A binder to this site on the DUF3303 domain-containing protein from Alphaproteobacteria faced a problem of mixed chemistry. On a largely helical surface, hydrophobic side chains lay among carboxylates and amides, and covering the former risked stripping the latter of water without offering them new partners.

Target sequence: MRMMMRFSIPVERGNEAFEDGTLGQVIQTVITETKAEAAYFMLEGGERTGYIFFDLEDVALLPKWNEIMFAALDAAIDVVPALTFDDLKRGLSS

Starting antibody Fv: VH: QVQLVQSGAEVKKPGASVKVSCKASGYTSDDYYLHWVRQAPGQGLEWMGETLFKYGFTTYNEKFKGKATMTRDTSTSTAYMELSSLRSEDTAVYYCTIKILRGGYKVYWGQGTLVTVSS VL: DIVMTQTPLSLSVTPGQPASISCRSSQSLTDFFFGTFLEWYLQKPGQSPKLLIYKGSNRASGVPDRFSGSGSGTDFTLKISRVEAEDVGVYYCFQTAQFPYTFGQGTKLEIK

The predicted pose of the binder on its target:
Amino acid sequence: MRMMMRFSIPVERGNEAFEDGTLGQVIQTVITETKAEAAYFMLEGGERTGYIFFDLEDVALLPKWNEIMFAALDAAIDVVPALTFDDLKRGLSS
Amino acid sequence: QVQLVQSGAEVKKPGASVKVSCKASGYTSDDYYLHWVRQAPGQGLEWMGETLFKYGFTTYNEKFKGKATMTRDTSTSTAYMELSSLRSEDTAVYYCTIKILRGGYKVYWGQGTLVTVSS
Amino acid sequence: DIVMTQTPLSLSVTPGQPASISCRSSQSLTDFFFGTFLEWYLQKPGQSPKLLIYKGSNRASGVPDRFSGSGSGTDFTLKISRVEAEDVGVYYCFQTAQFPYTFGQGTKLEIK
């Protein structure tokens, strides 16, 4: 199932993780483990924010990936299904 | 005081396997990245892969996928790298190195393990 | 893969004189969001590598202030203001911007 993971990092922790190199390292780990098809990074609400799109093969994988970001980055995380236009058309046609 | 102690030198014949260990001591957390780096005789350094130790997530350099298998045991704070189907080109010093996940930019290296593959 | 190219591959330096080592990457190692993913290591003869510089310009703990790193993007420089006998060894740049992580070829520093 195609998912979008949105994460945001508090300013203070983001600054610490930037200075010690953990910010990029942890995010790279998650992108690699999810086999993300796309990742985008921006500022939202004044916080470092990322959007990762990936195919979720097993829902049981989510706790591990989320715990890494919680523990290492103090991140806030949302994970939701992402629909393609074809998925949307199929869902509205039934 | 963080120390990485690696297993001793190994001499192997082509086709054999070897398992190198790396034990972390003086650090009570398991929140670190552990990397394996090799150095062939007279050559430079080459990154082989990393493991996020607490969770066991491993990223291999594609060059060593199928050659190297990286595992860890959190109860003993020990990482392992197994090299299979050894060839003479696998003769090298193999280092483990860790980077602490929080608490500043701290990097520690093991003493290296010489693996010699000869017929 | 990001290719890391060091120049020179070797240099001989009179004690007390400055030394400079260049490292060029095939892709930018500087990201405004995540920082600079460039480290410098020294491997002294018979020893494991040791971290000198992280994030392109920050000295690691215990590293003498005669060592300095500079640069951004694709061009980085390690400078030694006054070379000492203990500085002999091979210097490597190392990128952690993209898997696989890659080292430069190494620069051997000798005293003449």
């Amino acid at each position: 199932m195609r998912m979008m993971m949105r994460f945001s990092i508090p300013v203070e922790r983001g600054n610490e993780a930037f200075e010690d190199g953990t910010l990029g390292q942890v995010i790279q780990t998650v992108i690699t483990e999810t086999k993300a098809e796309a990742a985008y990074f921006m500022l939202e609400g004044g916080e470092r924010t990322g959007y990762i799109f990936f195919d979720l093969e097993d829902v049981a994988l989510l706790p591990k990936w989320n715990e890494i970001m919680f523990a290492a980055l103090d991140a806030a995380i949302d994970v939701v299904p992402a629909l393609t236009f074809d998925d949307l058309k199929r869902g509205l046609s039934s | 005081q963080v120390q990485l102690v690696q297993s001793g030198a190994e001499v192997k014949k082509p086709g054999a396997s070897v398992k190198v260990s790396c034990k972390a001591s003086g650090y009570t957390s398991d929140d670190y990245y552990l990397h394996w780096v090799r150095q062939a005789p007279g050559q430079g350094l080459e990154w082989m892969g990393e493991t996020l130790f607490k969770y066991g997530f491993t990223t291999y350099n594609e060059k060593f996928k199928g050659k190297a298998t990286m595992t860890r045991d959190t109860s003993t704070s020990t990482a392992y790298m197994e090299l299979s189907s050894l060839r003479s080109e696998d003769t090298a010093v193999y280092y483990c190195t860790i980077k602490i996940l929080r608490g500043g930019y701290k990097v520690y290296w093991g003493q290296g393990t010489l693996v010699t593959v000869s017929s | 893969d990001i290719v890391m190219t060091q120049t020179p591959l070797s240099l001989s330096v009179t004690p007390g004189q400055p030394a400079s080592i260049s490292c060029r990457s095939s892709q930018s190692l500087t990201d405004f969001f995540f920082g600079t993913f460039l480290e410098w290591y020294l491997q002294k003869p018979g020893q494991s590598p040791k971290l000198l510089i992280y994030k392109g310009s920050n000295r690691a703990s215990g590293v003498p202030d005669r060592f300095s790193g500079s640069g951004s993007g694709t061009d980085f420089t390690l400078k030694i203001s006054r070379v000492e006998a203990e500085d002999v060894g091979v210097y490597y740049c190392f990128q952690t911007a993209q898997f696989p992580y890659t080292f430069g070829q190494g620069t051997k520093l000798e005293i003449k």

All structures and binding changes described here were predicted by computation, and none was measured in the laboratory. Residues are numbered sequentially along each chain; those marked VH or VL belong to the antibody, and all others to the target. Each round mutated the best design so far, called the incumbent.

Round 1 changed VH Tyr33 to Gln and VL Lys55 to His. The tyrosine had rested on Gln25, Val26 and Thr29, hydrogen bonding to Thr29 and the Gln25 backbone. The lysine had formed a salt bridge with Glu19 and a hydrogen bond to the Phe18 backbone. This pair was predicted to worsen binding greatly. No reliable bound structure emerged, so the loss of those interactions was a plausible cause, but neither mutation could be singled out.

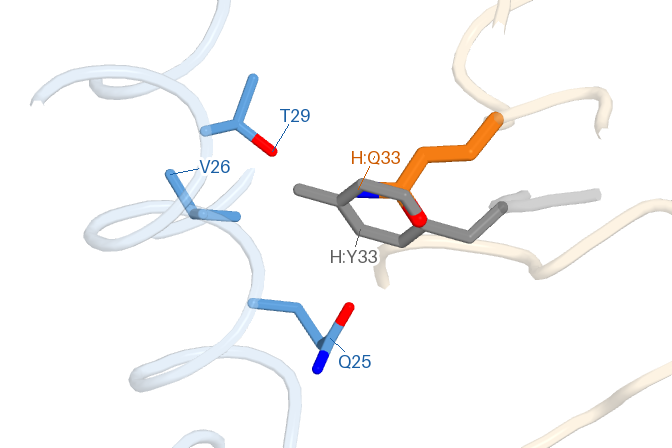
VH Tyr33 (gray) to Gln (orange), with target Gln25, Val26 and Thr29 in blue. Dashes in these pictures mark polar contacts in a single prediction; the description keeps to bonds found in a majority of the models.

Round 2 changed VH Arg102 to Ser and VL Lys55, the partner of Phe18 and Glu19, to Arg. VH Arg102 had paired with Asp74, hydrogen bonded to the Ala71 backbone and lain against Arg13 despite their like charges. Set against the incumbent, the variant was far inferior in predicted binding. Its placement was uncertain, although serine was presumably too short to replace those contacts.

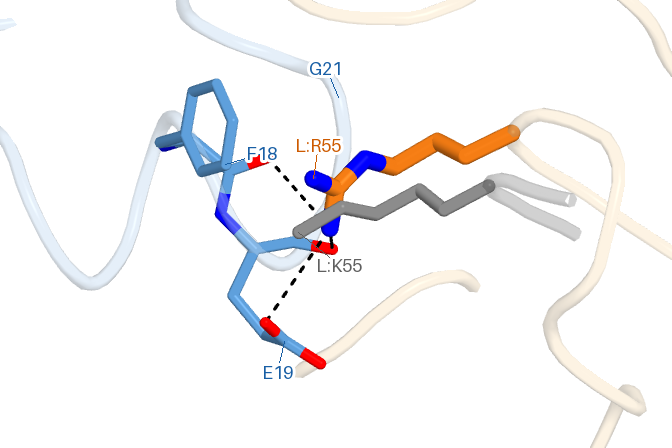
VL Lys55 to Arg, with target Phe18, Glu19 and Gly21.

Round 3 changed VH Lys54 to Arg and VH Lys99 to Asn. The former had no consistent target contact, and the latter only grazed Asp20, Gly21, Thr22 and Gln25. Computationally, the variant bound more favorably, and it became the incumbent. VH Asn99 hydrogen bonded to Gln25, while VH Arg54 still lacked a steady partner. A short amide may have suited Gln25 better than a flexible lysine, though the mutations were not tested separately.

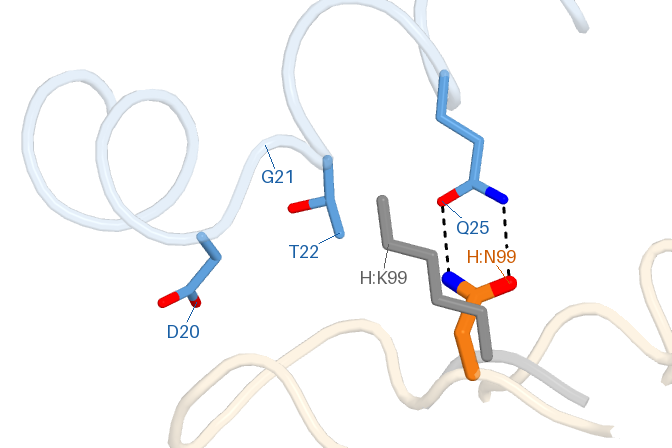
VH Lys99 to Asn, with target Asp20, Gly21, Thr22 and Gln25.

Round 4 changed VH Thr58, which brushed Glu33, to Ala, and VH Arg102, which engaged Arg13, Ala71 and Asp74, to Lys. The modelled interaction suffered severely, and no dependable complex was obtained. Lysine preserved the charge, which suggested that the position also needed arginine's flat guanidinium group, but the alanine could have contributed.

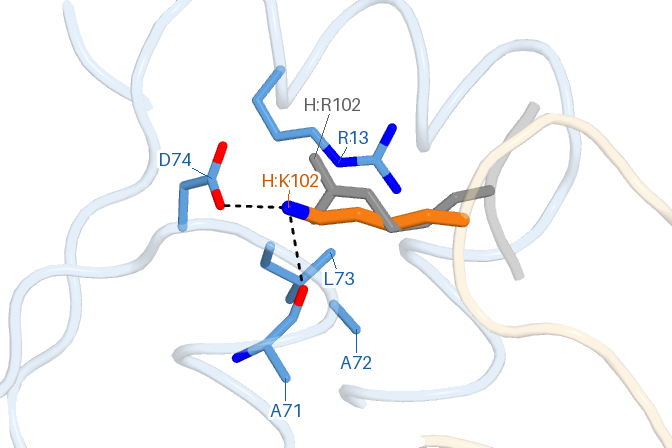
VH Arg102 to Lys, with target Arg13, Ala71 and Asp74.

Round 5 changed VH Phe57 to Val and VH Tyr105 to Lys. The phenylalanine had touched Thr29, Glu33, Lys64, Trp65 and Ile68, and the tyrosine Asp20 and Thr22. The predicted verdict was improved binding, and both mutations were carried forward. VH Val57 touched only Glu33 and VH Lys105 only Asp20, while VH Tyr55 gained a hydrogen bond to the Glu67 backbone. Reduced packing did not explain the gain; a positive charge near Asp20, or more room for neighboring residues, may have helped.

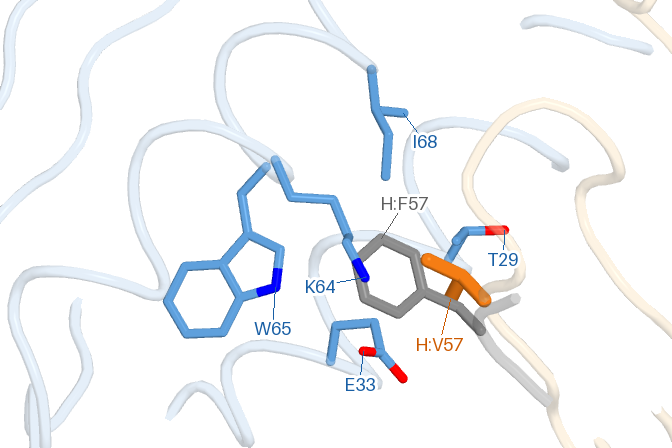
VH Phe57 to Val, with target Thr29, Glu33, Lys64, Trp65 and Ile68.

Round 6 changed VH Arg102, the partner of Asp74, to Glu, and VL Phe99, which lay against Gln28 and Thr32, to Gln. In prediction, this set underperformed the incumbent by a wide margin and could not be placed reliably. Glutamate might have complemented Arg13, but it would also have faced the negative charge of Asp74. Losing the aromatic ring may have added to the cost.

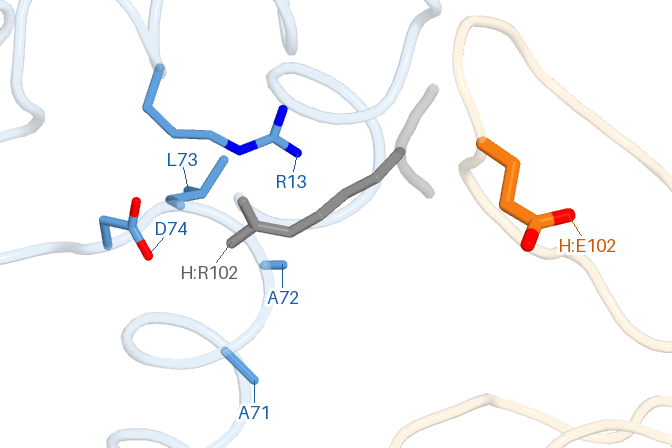
VH Arg102 to Glu, with target Arg13, Ala71 and Asp74.

Round 7 changed VH Tyr55 to Phe and VL Tyr101 to Arg. The first tyrosine had covered Lys64, Glu67 and Ile68 and bonded to the Glu67 backbone; the second had hydrogen bonded to Gln28. This pair was predicted to improve binding and entered the incumbent. VH Phe55 extended its packing to Ala71 and made a backbone hydrogen bond to Lys64. VL Arg101 kept the bond to Gln28, now joined by the backbones of VL Thr96 and VL Ala97. Better seating of the ring, fuller pairing of the glutamine, or both could have accounted for the gain.

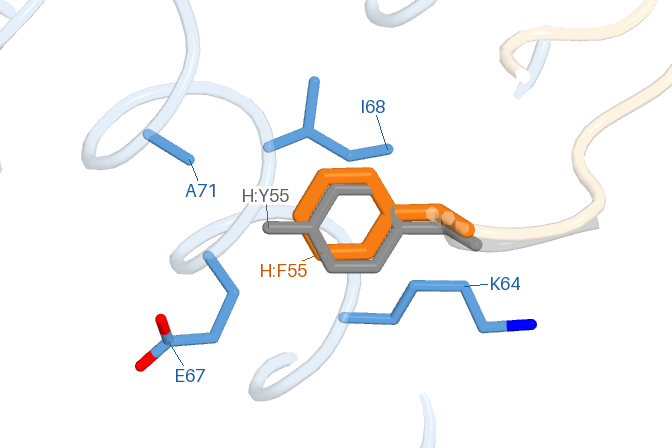
VH Tyr55 to Phe, with target Lys64, Glu67, Ile68 and Ala71.

Round 8 changed VL Phe33 to Leu and VL Phe99 to Ser. The first ring had spanned Phe41, Met42 and Arg48, and the second had leaned on Gln28. Compared with the incumbent, the variant's computed binding was inferior. The leucine reached only Phe41 and the serine made no lasting contact, so the smaller side chains probably covered too little surface.

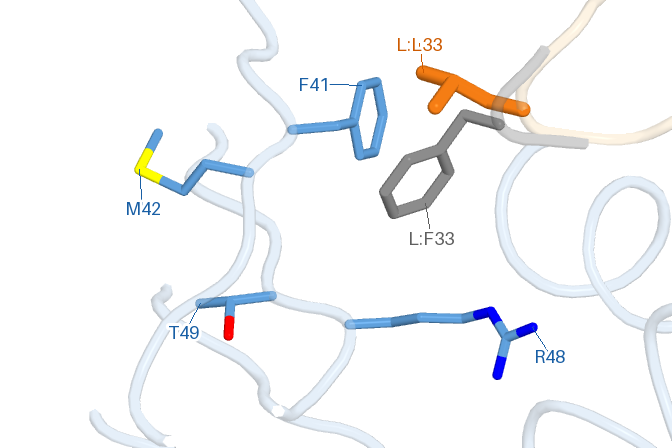
VL Phe33 to Leu, with target Phe41, Met42 and Arg48.

Round 9 changed VH Leu52, which rested on Ile68, to Tyr, and VL Phe32, which skimmed Phe18, to Tyr. Computationally, the variant bound comparably, and the incumbent stayed. VH Tyr52 reached Ala72 as well as Ile68, and VL Tyr32 remained peripheral. VH Tyr33 lost its bond to the Gln25 backbone, so small gains and losses may have cancelled.

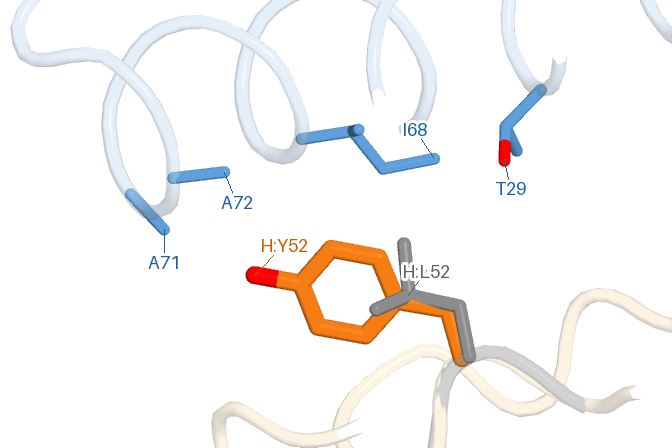
VH Leu52 to Tyr, with target Thr29, Ile68, Ala71 and Ala72.

Round 10 changed VH Asn99 back to Lys and VL Arg101 to Lys, replacing the hydrogen bond partners of Gln25 and Gln28, respectively. The predicted interaction suffered. Both lysines made only glancing contact, and neither kept its predecessor's bond. A terminal amine apparently met these glutamines less well than a planar amide or guanidinium group did.

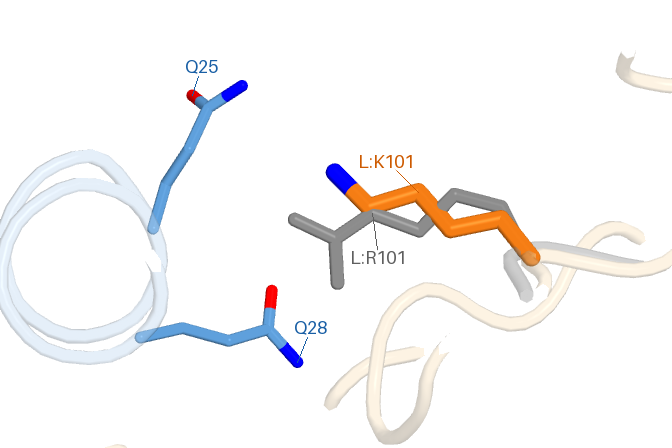
VL Arg101 to Lys, with target Gln25 and Gln28.

Round 11 changed VH Val57, beside Glu33, back to Phe, and VH Lys105, beside Asp20, to Gln. The computed verdict was worsened binding. The ring regained Lys64, Trp65 and Ile68, but VH Phe55 lost its bond to Lys64 and its contact with Ala71. The glutamine still touched Asp20, without a complementary charge. Competition between the rings or loss of that charge would have fitted round 5 as well, but the two positions had again changed together.

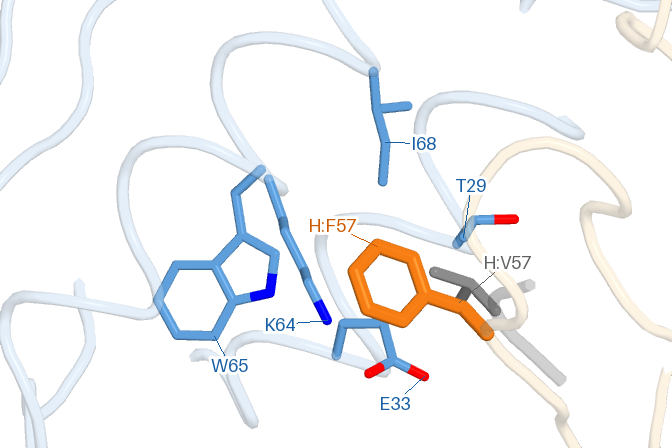
VH Val57 to Phe, with target Glu33, Lys64, Trp65 and Ile68.

Round 12 changed VH Tyr33 to Leu and VL Arg101 to Ser. The tyrosine had covered Gln25 and Val26 and bonded to Thr29 and the Gln25 backbone, while the arginine had bonded to Gln28. This set fell far below the incumbent in predicted binding. The leucine retained only packing against Gln25, the serine had no stable contact, and VH Phe55 and VH Asn99 lost their hydrogen bonds. The damage seemed to spread beyond the shortened side chains.

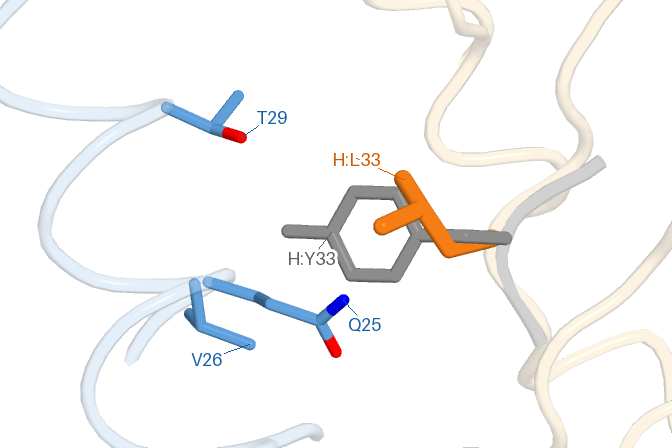
VH Tyr33 to Leu, with target Gln25, Val26 and Thr29.

Round 13 changed VH Tyr33, with those same contacts, to His, and VL Tyr54, a framework residue at the fringe of Glu19 and Asp20, to Asp. The pair was predicted to weaken binding sharply. Histidine kept the packing and the bond to Thr29 but not the bond to the Gln25 backbone, and VH Phe55 and VH Asn99 again lost theirs. Since round 9 had tolerated losing that Gln25 backbone bond, the wider disruption or the new carboxylate near acidic residues offered a likelier explanation.

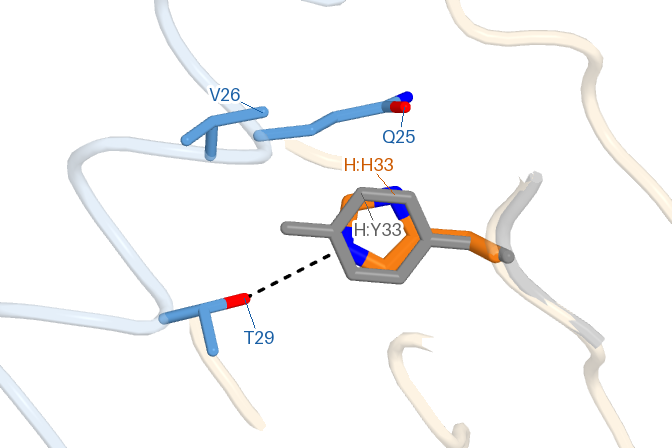
VH Tyr33 to His, with target Gln25, Val26 and Thr29.

Round 14 changed VL Phe34 to Trp and VL Phe37 to Leu. The former had sat on Leu23, Gly24, Ile27 and Phe41, whereas the latter hardly reached Gly24 and Gln28. Set against the incumbent, the variant was about equal in modelled binding and was not adopted. Tryptophan covered the same patch and leucine met Gly21, suggesting that the site accepted a larger ring without needing one.

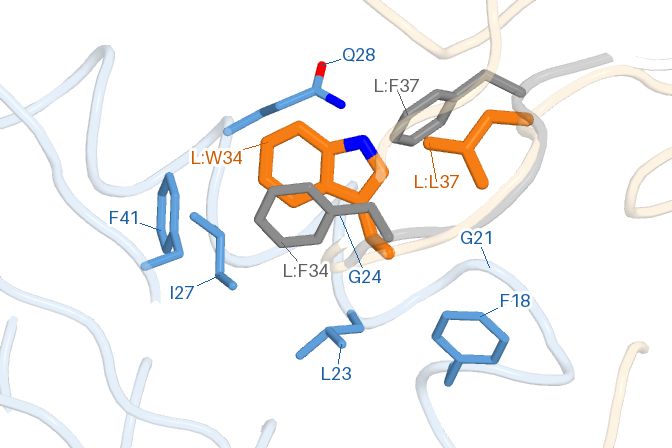
VL Phe34 to Trp and VL Phe37 to Leu, with target Gly21, Leu23, Gly24, Ile27, Gln28 and Phe41.

Round 15 changed VH Thr58, marginally in contact with Glu33, to Ile, and VL Tyr54, marginally in contact with Glu19 and Asp20, to Phe. Computationally, the variant bound much like the incumbent, which was retained. Both new side chains stayed at the periphery, so neither lost hydroxyl appeared to have mattered much.

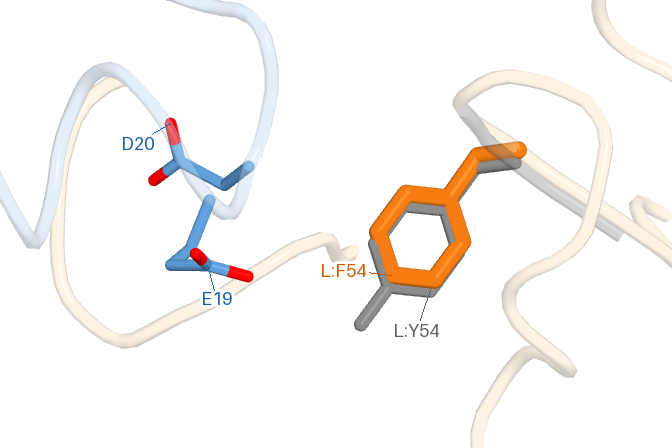
VL Tyr54 to Phe, with target Glu19 and Asp20.

The best design was therefore the incumbent from round 7, carrying VH Lys54 to Arg, VH Tyr55 to Phe, VH Phe57 to Val, VH Lys99 to Asn, VH Tyr105 to Lys and VL Tyr101 to Arg. Its interface was modelled with confidence, and it was predicted to bind far better than the starting Fv.

Final sequence: VH: QVQLVQSGAEVKKPGASVKVSCKASGYTSDDYYLHWVRQAPGQGLEWMGETLFRFGVTTYNEKFKGKATMTRDTSTSTAYMELSSLRSEDTAVYYCTINILRGGKKVYWGQGTLVTVSS VL: DIVMTQTPLSLSVTPGQPASISCRSSQSLTDFFFGTFLEWYLQKPGQSPKLLIYKGSNRASGVPDRFSGSGSGTDFTLKISRVEAEDVGVYYCFQTAQFPRTFGQGTKLEIK

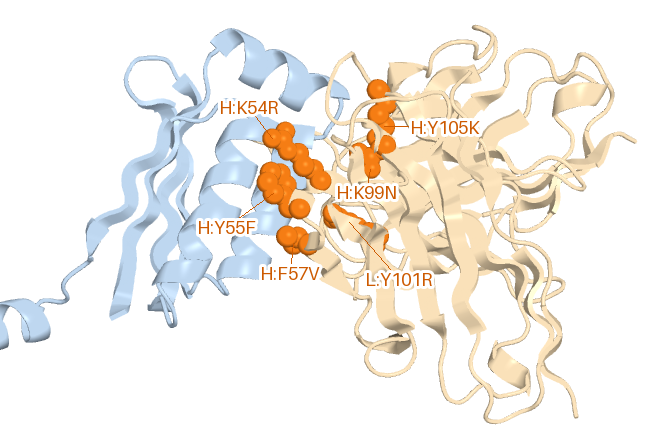
The final complex, with the target pale blue, the binder pale orange and side chains that differ from the start as orange spheres.

The predictions favored aromatic coverage combined with well-placed polar partners, although paired mutations left each position's share an inference. Around Gln25, Gln28 and Thr29, they favored the hydrogen bonding side chains of VH Tyr33, VH Asn99 and VL Arg101, supported by the ring of VL Phe99. The hydrophobic patches suited aromatics at VL 33 and VL 34 near Phe41, and VH Phe55 near Ile68 with a small neighbor at VH 57. The acidic residues suited positive partners: VH Arg102 for Asp74, VL Lys55 for Glu19 and VH Lys105 for Asp20. The changes to avoid, on these predictions, were shrinking VH Tyr33, VL Phe33 or VL Phe99, placing carboxylates near the target's own, and treating lysine and arginine as interchangeable where either made a specific bond.